Designing a nanobody against dephospho-CoA kinase

Target, dephospho-CoA kinase: MIIIGITGTLGAGKGTIVNLLKEKGFLHYSARDFIVETIEKEGLEVNRDSMTLIGNRLREEHSPSYIIESLYHRAKESGKNSIIESVRNPKEVEFLRQKEDFLLIAVDADIKIRYQRILQRKSSTDNVSFETFKQNEEREMQSNDVNAQNLKACIEKADIVVDNSGTIEDLKQKIEEIWKIIIKK

Starting nanobody, numbered sequentially along the chain: QVQLQESGGGLVQAGGSLRLSCAASERTSKFGLMGWFRQGPGKEREFAAAIARRRGRTYYADSVKGRFTISRDNDKNTVYLQMNSLKPDDTAVYYCAAALVAYVRRPYLELSMSYWGQGTQVTVSS

Predicted complex (target, then binder):
Amino acid sequence: MIIIGITGTLGAGKGTIVNLLKEKGFLHYSARDFIVETIEKEGLEVNRDSMTLIGNRLREEHSPSYIIESLYHRAKESGKNSIIESVRNPKEVEFLRQKEDFLLIAVDADIKIRYQRILQRKSSTDNVSFETFKQNEEREMQSNDVNAQNLKACIEKADIVVDNSGTIEDLKQKIEEIWKIIIKK
Amino acid sequence: QVQLQESGGGLVQAGGSLRLSCAASERTSKFGLMGWFRQGPGKEREFAAAIARRRGRTYYADSVKGRFTISRDNDKNTVYLQMNSLKPDDTAVYYCAAALVAYVRRPYLELSMSYWGQGTQVTVSS
Repeated sequence: MIIIGITGTLGAGKGTIVNLLKEKGFLHYSARDFIVETIEKEGLEVNRDSMTLIGNRLREEHSPSYIIESLYHRAKESGKNSIIESVRNPKEVEFLRQKEDFLLIAVDADIKIRYQRILQRKSSTDNVSFETFKQNEEREMQSNDVNAQNLKACIEKADIVVDNSGTIEDLKQKIEEIWKIIIKK
Repeated sequence: QVQLQESGGGLVQAGGSLRLSCAASERTSKFGLMGWFRQGPGKEREFAAAIARRRGRTYYADSVKGRFTISRDNDKNTVYLQMNSLKPDDTAVYYCAAALVAYVRRPYLELSMSYWGQGTQVTVSS
């Protein structure tokens, strides 16, 4: 049994990689879905405010890695190859690396490609310009924002870096390459 | 079809230098990782050097560190291995290799190449 952690930059296409791995029989454990489950158990409406409130509360009441630890235990109980998505801070990586057969994949793409994908996901015209998007990302890289610094550190700890700047066929070939390494074990 | 073609091998005296080239049939930006492996007489093929696409990070086996330098020229779709201070123990067939993704930690770095060249002989005489 192998656990794949997924991390990466905004707009890099993590969801597409998750879907390709699911075609290989991987189960998918999502941090978002875990938070949604907690919100619904408490009888609250799922929205941005409740996602933030419940996510922050779970981490504060337990630990910064609590959500990822909980997903890991579900994956281990299933006994099947599993994806944990998204790993976002170095404490989550530290926890998962203490486990056997863990692989951290960071997904990235050229900034122009990421921008175009973000535009395509939205149903409205309230999108920022490319220059604003670029400036916002550069400002976050220079900021003391704990979340941005944690994500950067997490990405730098990856075992595999997948560039998703190309076509879906290019990405499929990259996933096949990774899969061959996994099944050799 | 990805093809990798090595050149620049040959005979050199100990202490000398050689520069190996690896021309790729596709743009080198396709590959997350490119590198060089070598196989000496009676030995198994071993990792020598690699260069990642992202930020151009380089990796070296301890046996060649400080003497070998890997580099990439994206305009020429070529990866180079500059070998200085050559020793008889460096005698080997040198293989260019590539992977689609950047495997940036051991053991994945050494196990993961999907494309291989035919090899070029380097012989270092005493």

All structures and binding outcomes here are computed predictions, and none comes from an experiment.

1. Q: What does Y103R+S112N, in the nanobody's CDR3, do to the starting sequence?

A: Predicted binding stays about the same. Arginine trades the tyrosine's hydrogen bond to target E177 for a salt bridge, still leaning on target I181 but leaving I160. N112 gives up the serine's contact with I181 and only grazes target K184. Gains and losses may cancel, and the start remains the parent sequence.

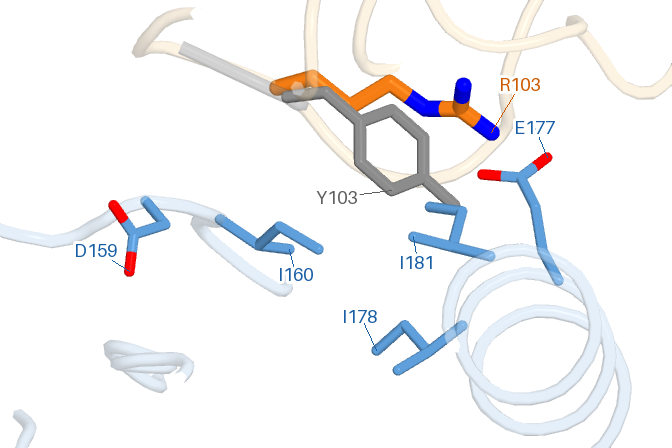
Y103R near target I160, E177 and I181, with the old side chain gray, the new one orange and target residues blue. The close-ups each come from a single predicted structure, whose polar contacts are dashed; only those that persist from model to model count as bonds in the text.

2. Q: How does Y115G, at the end of CDR3, fare?

A: It is predicted to be harmless, but brings no gain and is not kept. Neither residue holds a steady contact with the target. Elsewhere, binder R54 adds contacts with target A109, D110 and D163, while binder L100 and Y103 lose some packing.

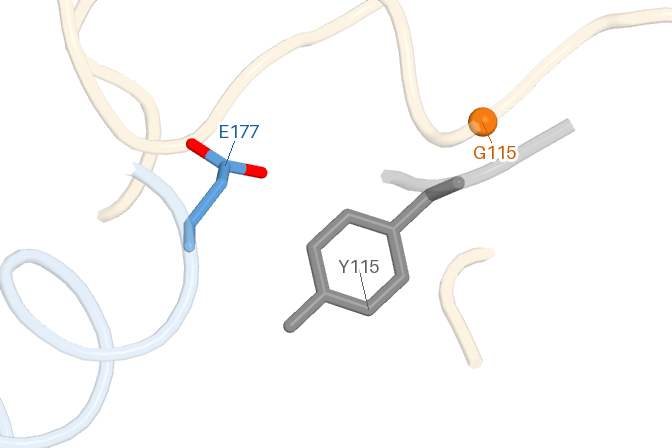
Y115G, shown with target E177.

3. Q: What follows from A99S+V104R+S112L in CDR3?

A: The design is predicted to bind better and becomes the parent sequence. R104 keeps the valine's main-chain hydrogen bond to target D159, packs on V161 and reaches the backbone of I155 and E156. Those residues lie at a helix end, where free carbonyls typically welcome a positive donor. L112 takes over the contact with target I181, S99 only brushes E177, and binder R57 gains a salt bridge to target E156. Arginine is a plausible contributor, but the swaps came together.

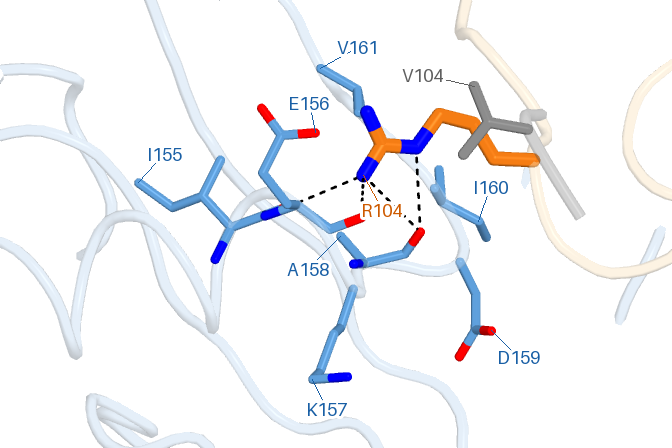
V104R beside the target stretch from I155 to V161.

4. Q: What happens when R55D reverses a charge in CDR2?

A: Predicted affinity increases, and the swap is kept. In the parent sequence, R55 merely skims target T9 and D108, and aspartate makes no steady contact. Binder R57 gains a hydrogen bond to target E156's backbone and R104 packs on D159, though the links from binder R53 to D110 and S114 to E177 go. Removing a charge from this arginine-rich loop may let it settle, but the contacts give no clear explanation.

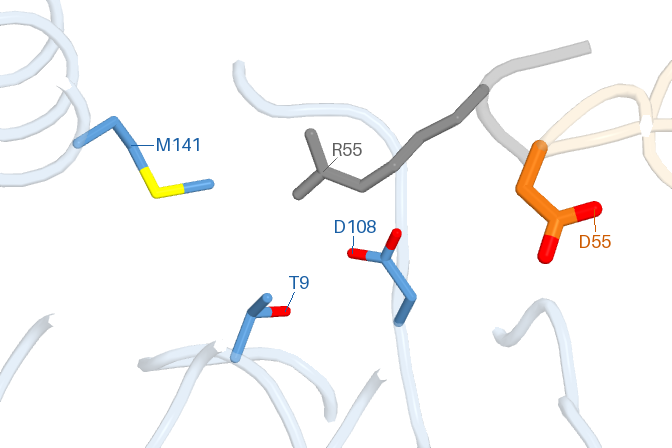
R55D, shown with target T9, D108 and M141.

5. Q: What is the effect of P107E+L112F in CDR3?

A: This is a predicted gain, and both swaps join the parent sequence. F112 covers target K184 as well as I181, and a broad ring suits such nonpolar helix surface, including the lysine's carbon chain. Position 107 stays clear of the target, although losing proline could alter the loop. Binder R105 gains a hydrogen bond to target F102's backbone, and binder S114 regains E177. Neither swap's share is isolated.

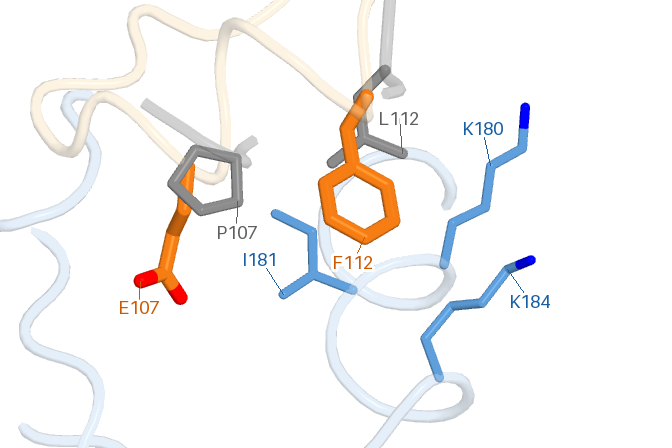
L112F and P107E, shown with target K180, I181 and K184.

6. Q: How does R104T, in the middle of CDR3, compare with the parent sequence?

A: It is predicted to bind worse and is dropped. Threonine bonds to the nearby backbone of target A158 and D159, but loses I155, E156 and the packing on V161, probably for lack of reach. Binder R54 also lets go of target D163, and R57 of E156's backbone.

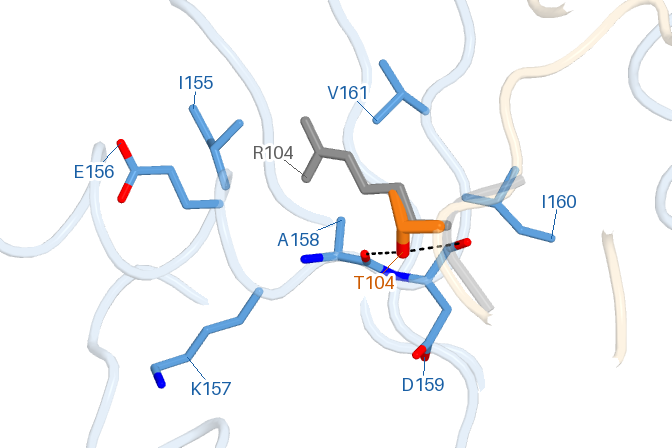
R104T beside target I155, E156, A158, D159 and V161.

7. Q: What comes of R54K+R104N, spanning CDR2 and CDR3?

A: The result is a large predicted loss, so the parent sequence stands. R54 bridges target D108, D110 and D163 and bonds to A109's backbone, whereas lysine keeps only D108. Arginine's broad, flat head can serve several acceptors more readily than lysine's amine. N104 bonds to the backbone of target A158 and D159 but misses I155 and E156. Either swap could contribute.

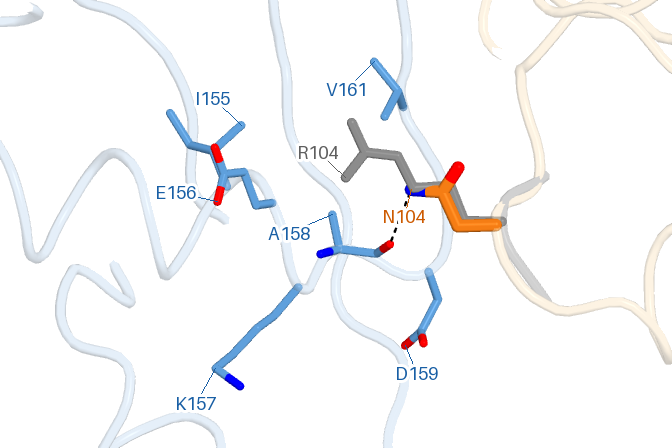
R104N beside target I155, E156, A158 and D159.

8. Q: What does S114V, late in CDR3, change?

A: Predicted affinity is essentially unchanged, and serine stays. Valine replaces a hydrogen bond to target E177 with packing against the same residue, suggesting that this bond is dispensable.

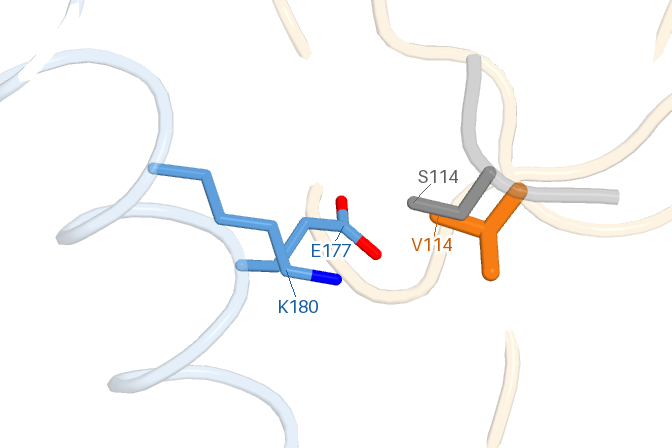
S114V near target E177 and K180.

9. Q: How does R54S+Y103S+R105F, across CDR2 and CDR3, perform?

A: Predicted affinity decreases sharply, and the swaps are discarded. S54 abandons the target's aspartate cluster, although binder R53 steps in at D110 and D163. S103 hardly reaches target I160 and I181 and loses the bond to E177. F105 packs on target L103, D159 and I181 and removes a positive charge near R97 and K185, but forfeits the D159 salt bridge and the bond to F102's backbone. The damage cannot be assigned to one swap.

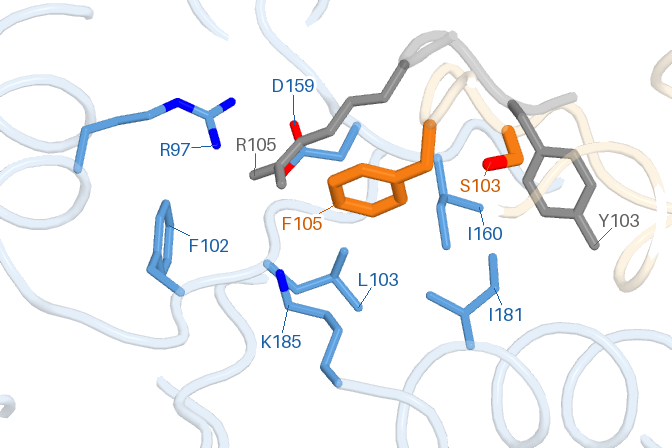
R105F and Y103S, shown with target F102, L103, D159, I160 and I181.

10. Q: What happens when Y108F removes a hydroxyl from CDR3?

A: The swap is predicted to be harmless, though no improvement, and is not adopted. The hydrogen bond to target K185 disappears, while the ring still rests on target L103 and I181 and adds I160. Nonpolar packing seems to be this position's main job.

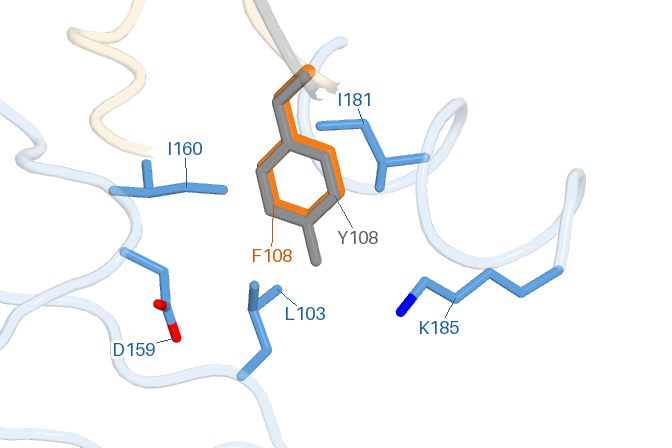
Y108F among target L103, I160, I181 and K185.

11. Q: Where does S99N+R104K+F112W leave CDR3?

A: The design is predicted to bind much worse and is set aside. K104 retains the charge and the bonds to target E156 and D159, but loses I155 and V161. W112 packs on target I181 and K184 as phenylalanine does, and N99 rests against E177. Binder R57 and R105 also lose their bonds to the target backbone. Charge alone may not suffice at 104, though the other swaps cloud that reading.

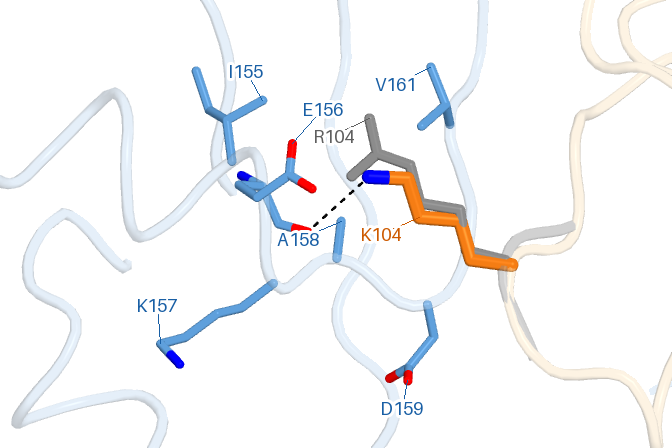
R104K beside target I155, E156, D159 and V161.

12. Q: What is the result of S99R+F112W+S114Q, all in CDR3?

A: The combination is predicted to be harmful and is not kept. R99 packs on target E177 without forming a salt bridge, and Q114 loses the hydrogen bond there. W112 now has no steady contact, and binder V101 leaves target I160. New links from binder R27 to target D170, S29 to K174 and R53 to D163 apparently fail to compensate. The bulkier side chains may fit the target helix poorly together.

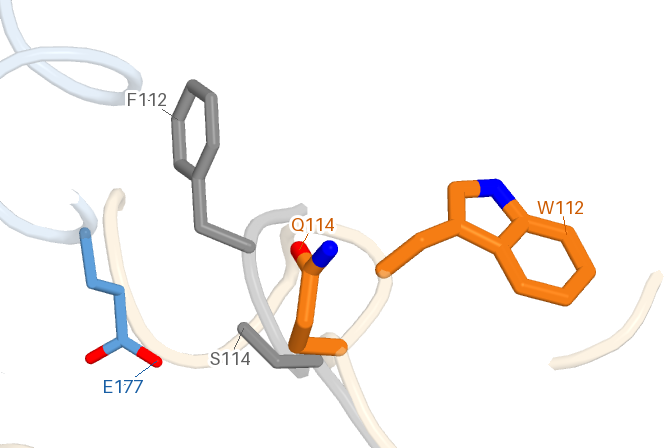
F112W and S114Q near target E177, with the old binder laid onto the new pose.

13. Q: What if R104V restores the starting residue in CDR3?

A: Predicted affinity decreases steeply, so arginine stays. Valine only grazes target D159 and I160, and even the main-chain bond to D159 is lost. The pose shifts, with binder Y103 now pairing with target V161's backbone. Valine's side chain cannot donate hydrogen bonds, and this single swap supports arginine's role in anchoring the loop.

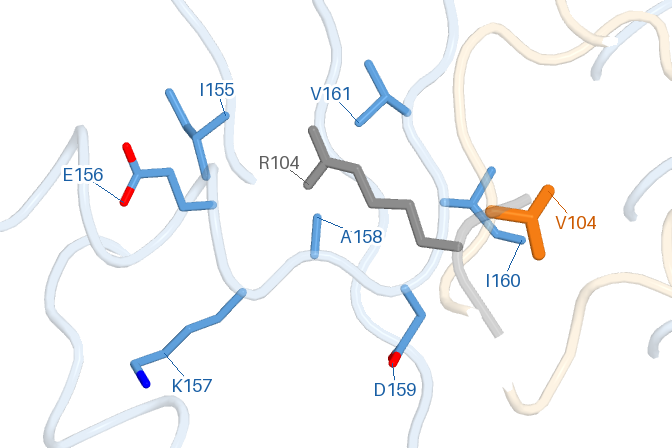
R104V beside target I155, E156, D159, I160 and V161.

14. Q: How does R104N behave on its own?

A: It gives a predicted loss and is dropped. Asparagine again bonds to target A158 and D159 while missing I155, E156 and V161. Binder R54 also loses target A109 and D110. The loss is milder than in design 7, which suggests that R54K does harm of its own there.

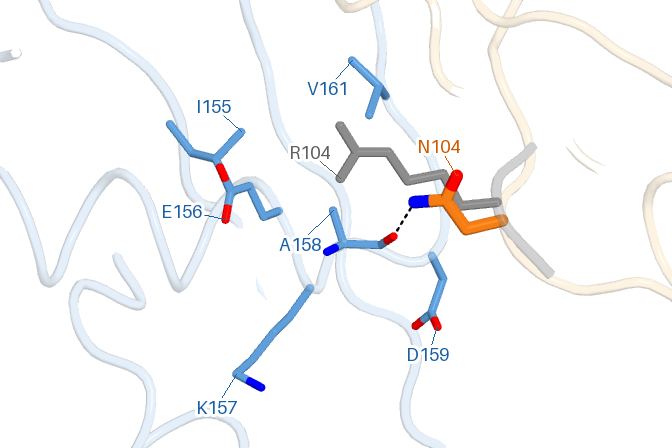
R104N, shown with target I155, E156, A158, D159 and V161.

15. Q: What does R105Y+Y115E do in CDR3?

A: It is predicted to bind worse, leaving the parent sequence in place. Y105 still packs on target D159 but loses the salt bridge and the bond to F102's backbone, and binder R104 comes off V161. Position 115 goes from brushing target E177 to no steady contact. The lost polar bonds are a likely cause, although the new negative charge could also matter.

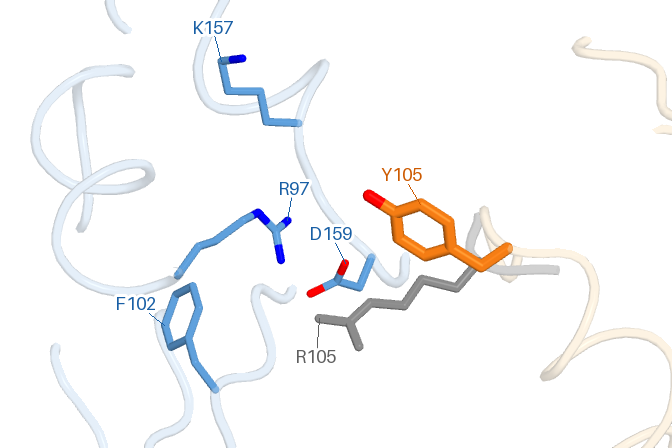
R105Y among target R97, F102 and D159.

The best overall is design 5, which differs from the start by R55D+A99S+V104R+P107E+S112F and is predicted to bind far better, with a confidently modelled interface.

Final sequence: QVQLQESGGGLVQAGGSLRLSCAASERTSKFGLMGWFRQGPGKEREFAAAIARRDGRTYYADSVKGRFTISRDNDKNTVYLQMNSLKPDDTAVYYCAASLVAYRRREYLELFMSYWGQGTQVTVSS

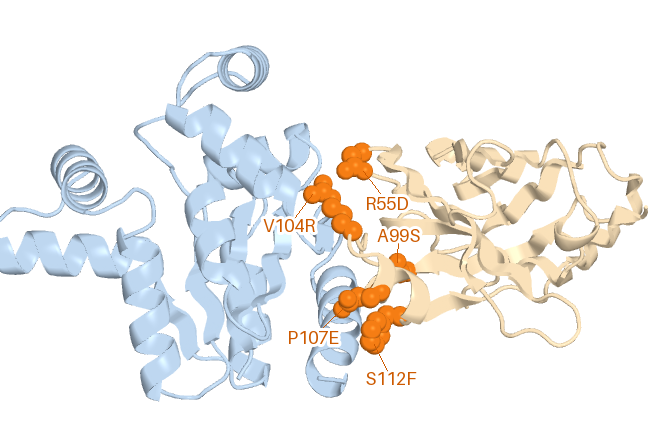
The final complex, with the target pale blue, the binder pale orange and side chains that differ from the start as orange spheres.

For this target, the predictions favor a CDR3 that pairs its backbone with target D159 and V161 while covering the adjacent helix. The clearest preference is arginine at binder position 104, reaching the backbone of I155 and E156. Less directly, they favor arginine at 54 for the target's D108, D110 and D163 cluster, and at 105 for D159 and F102's backbone. Binder R57 adds a salt bridge to E156, while position 55 does better as aspartate than arginine.

Nonpolar contact comes from binder L100, V101, Y103, an aromatic ring at 108 and F112, spread over target L103, I160, K174, I178, I181 and K184. The hydroxyls at binder 108 and 114 appear optional, as does the ring at 115. The predictions argue against short side chains at 104. They also disfavor, on evidence from combined swaps only, lysine at 54 or 104, serine at 54 or 103, aromatics at 105, and larger residues at 99 together with tryptophan at 112.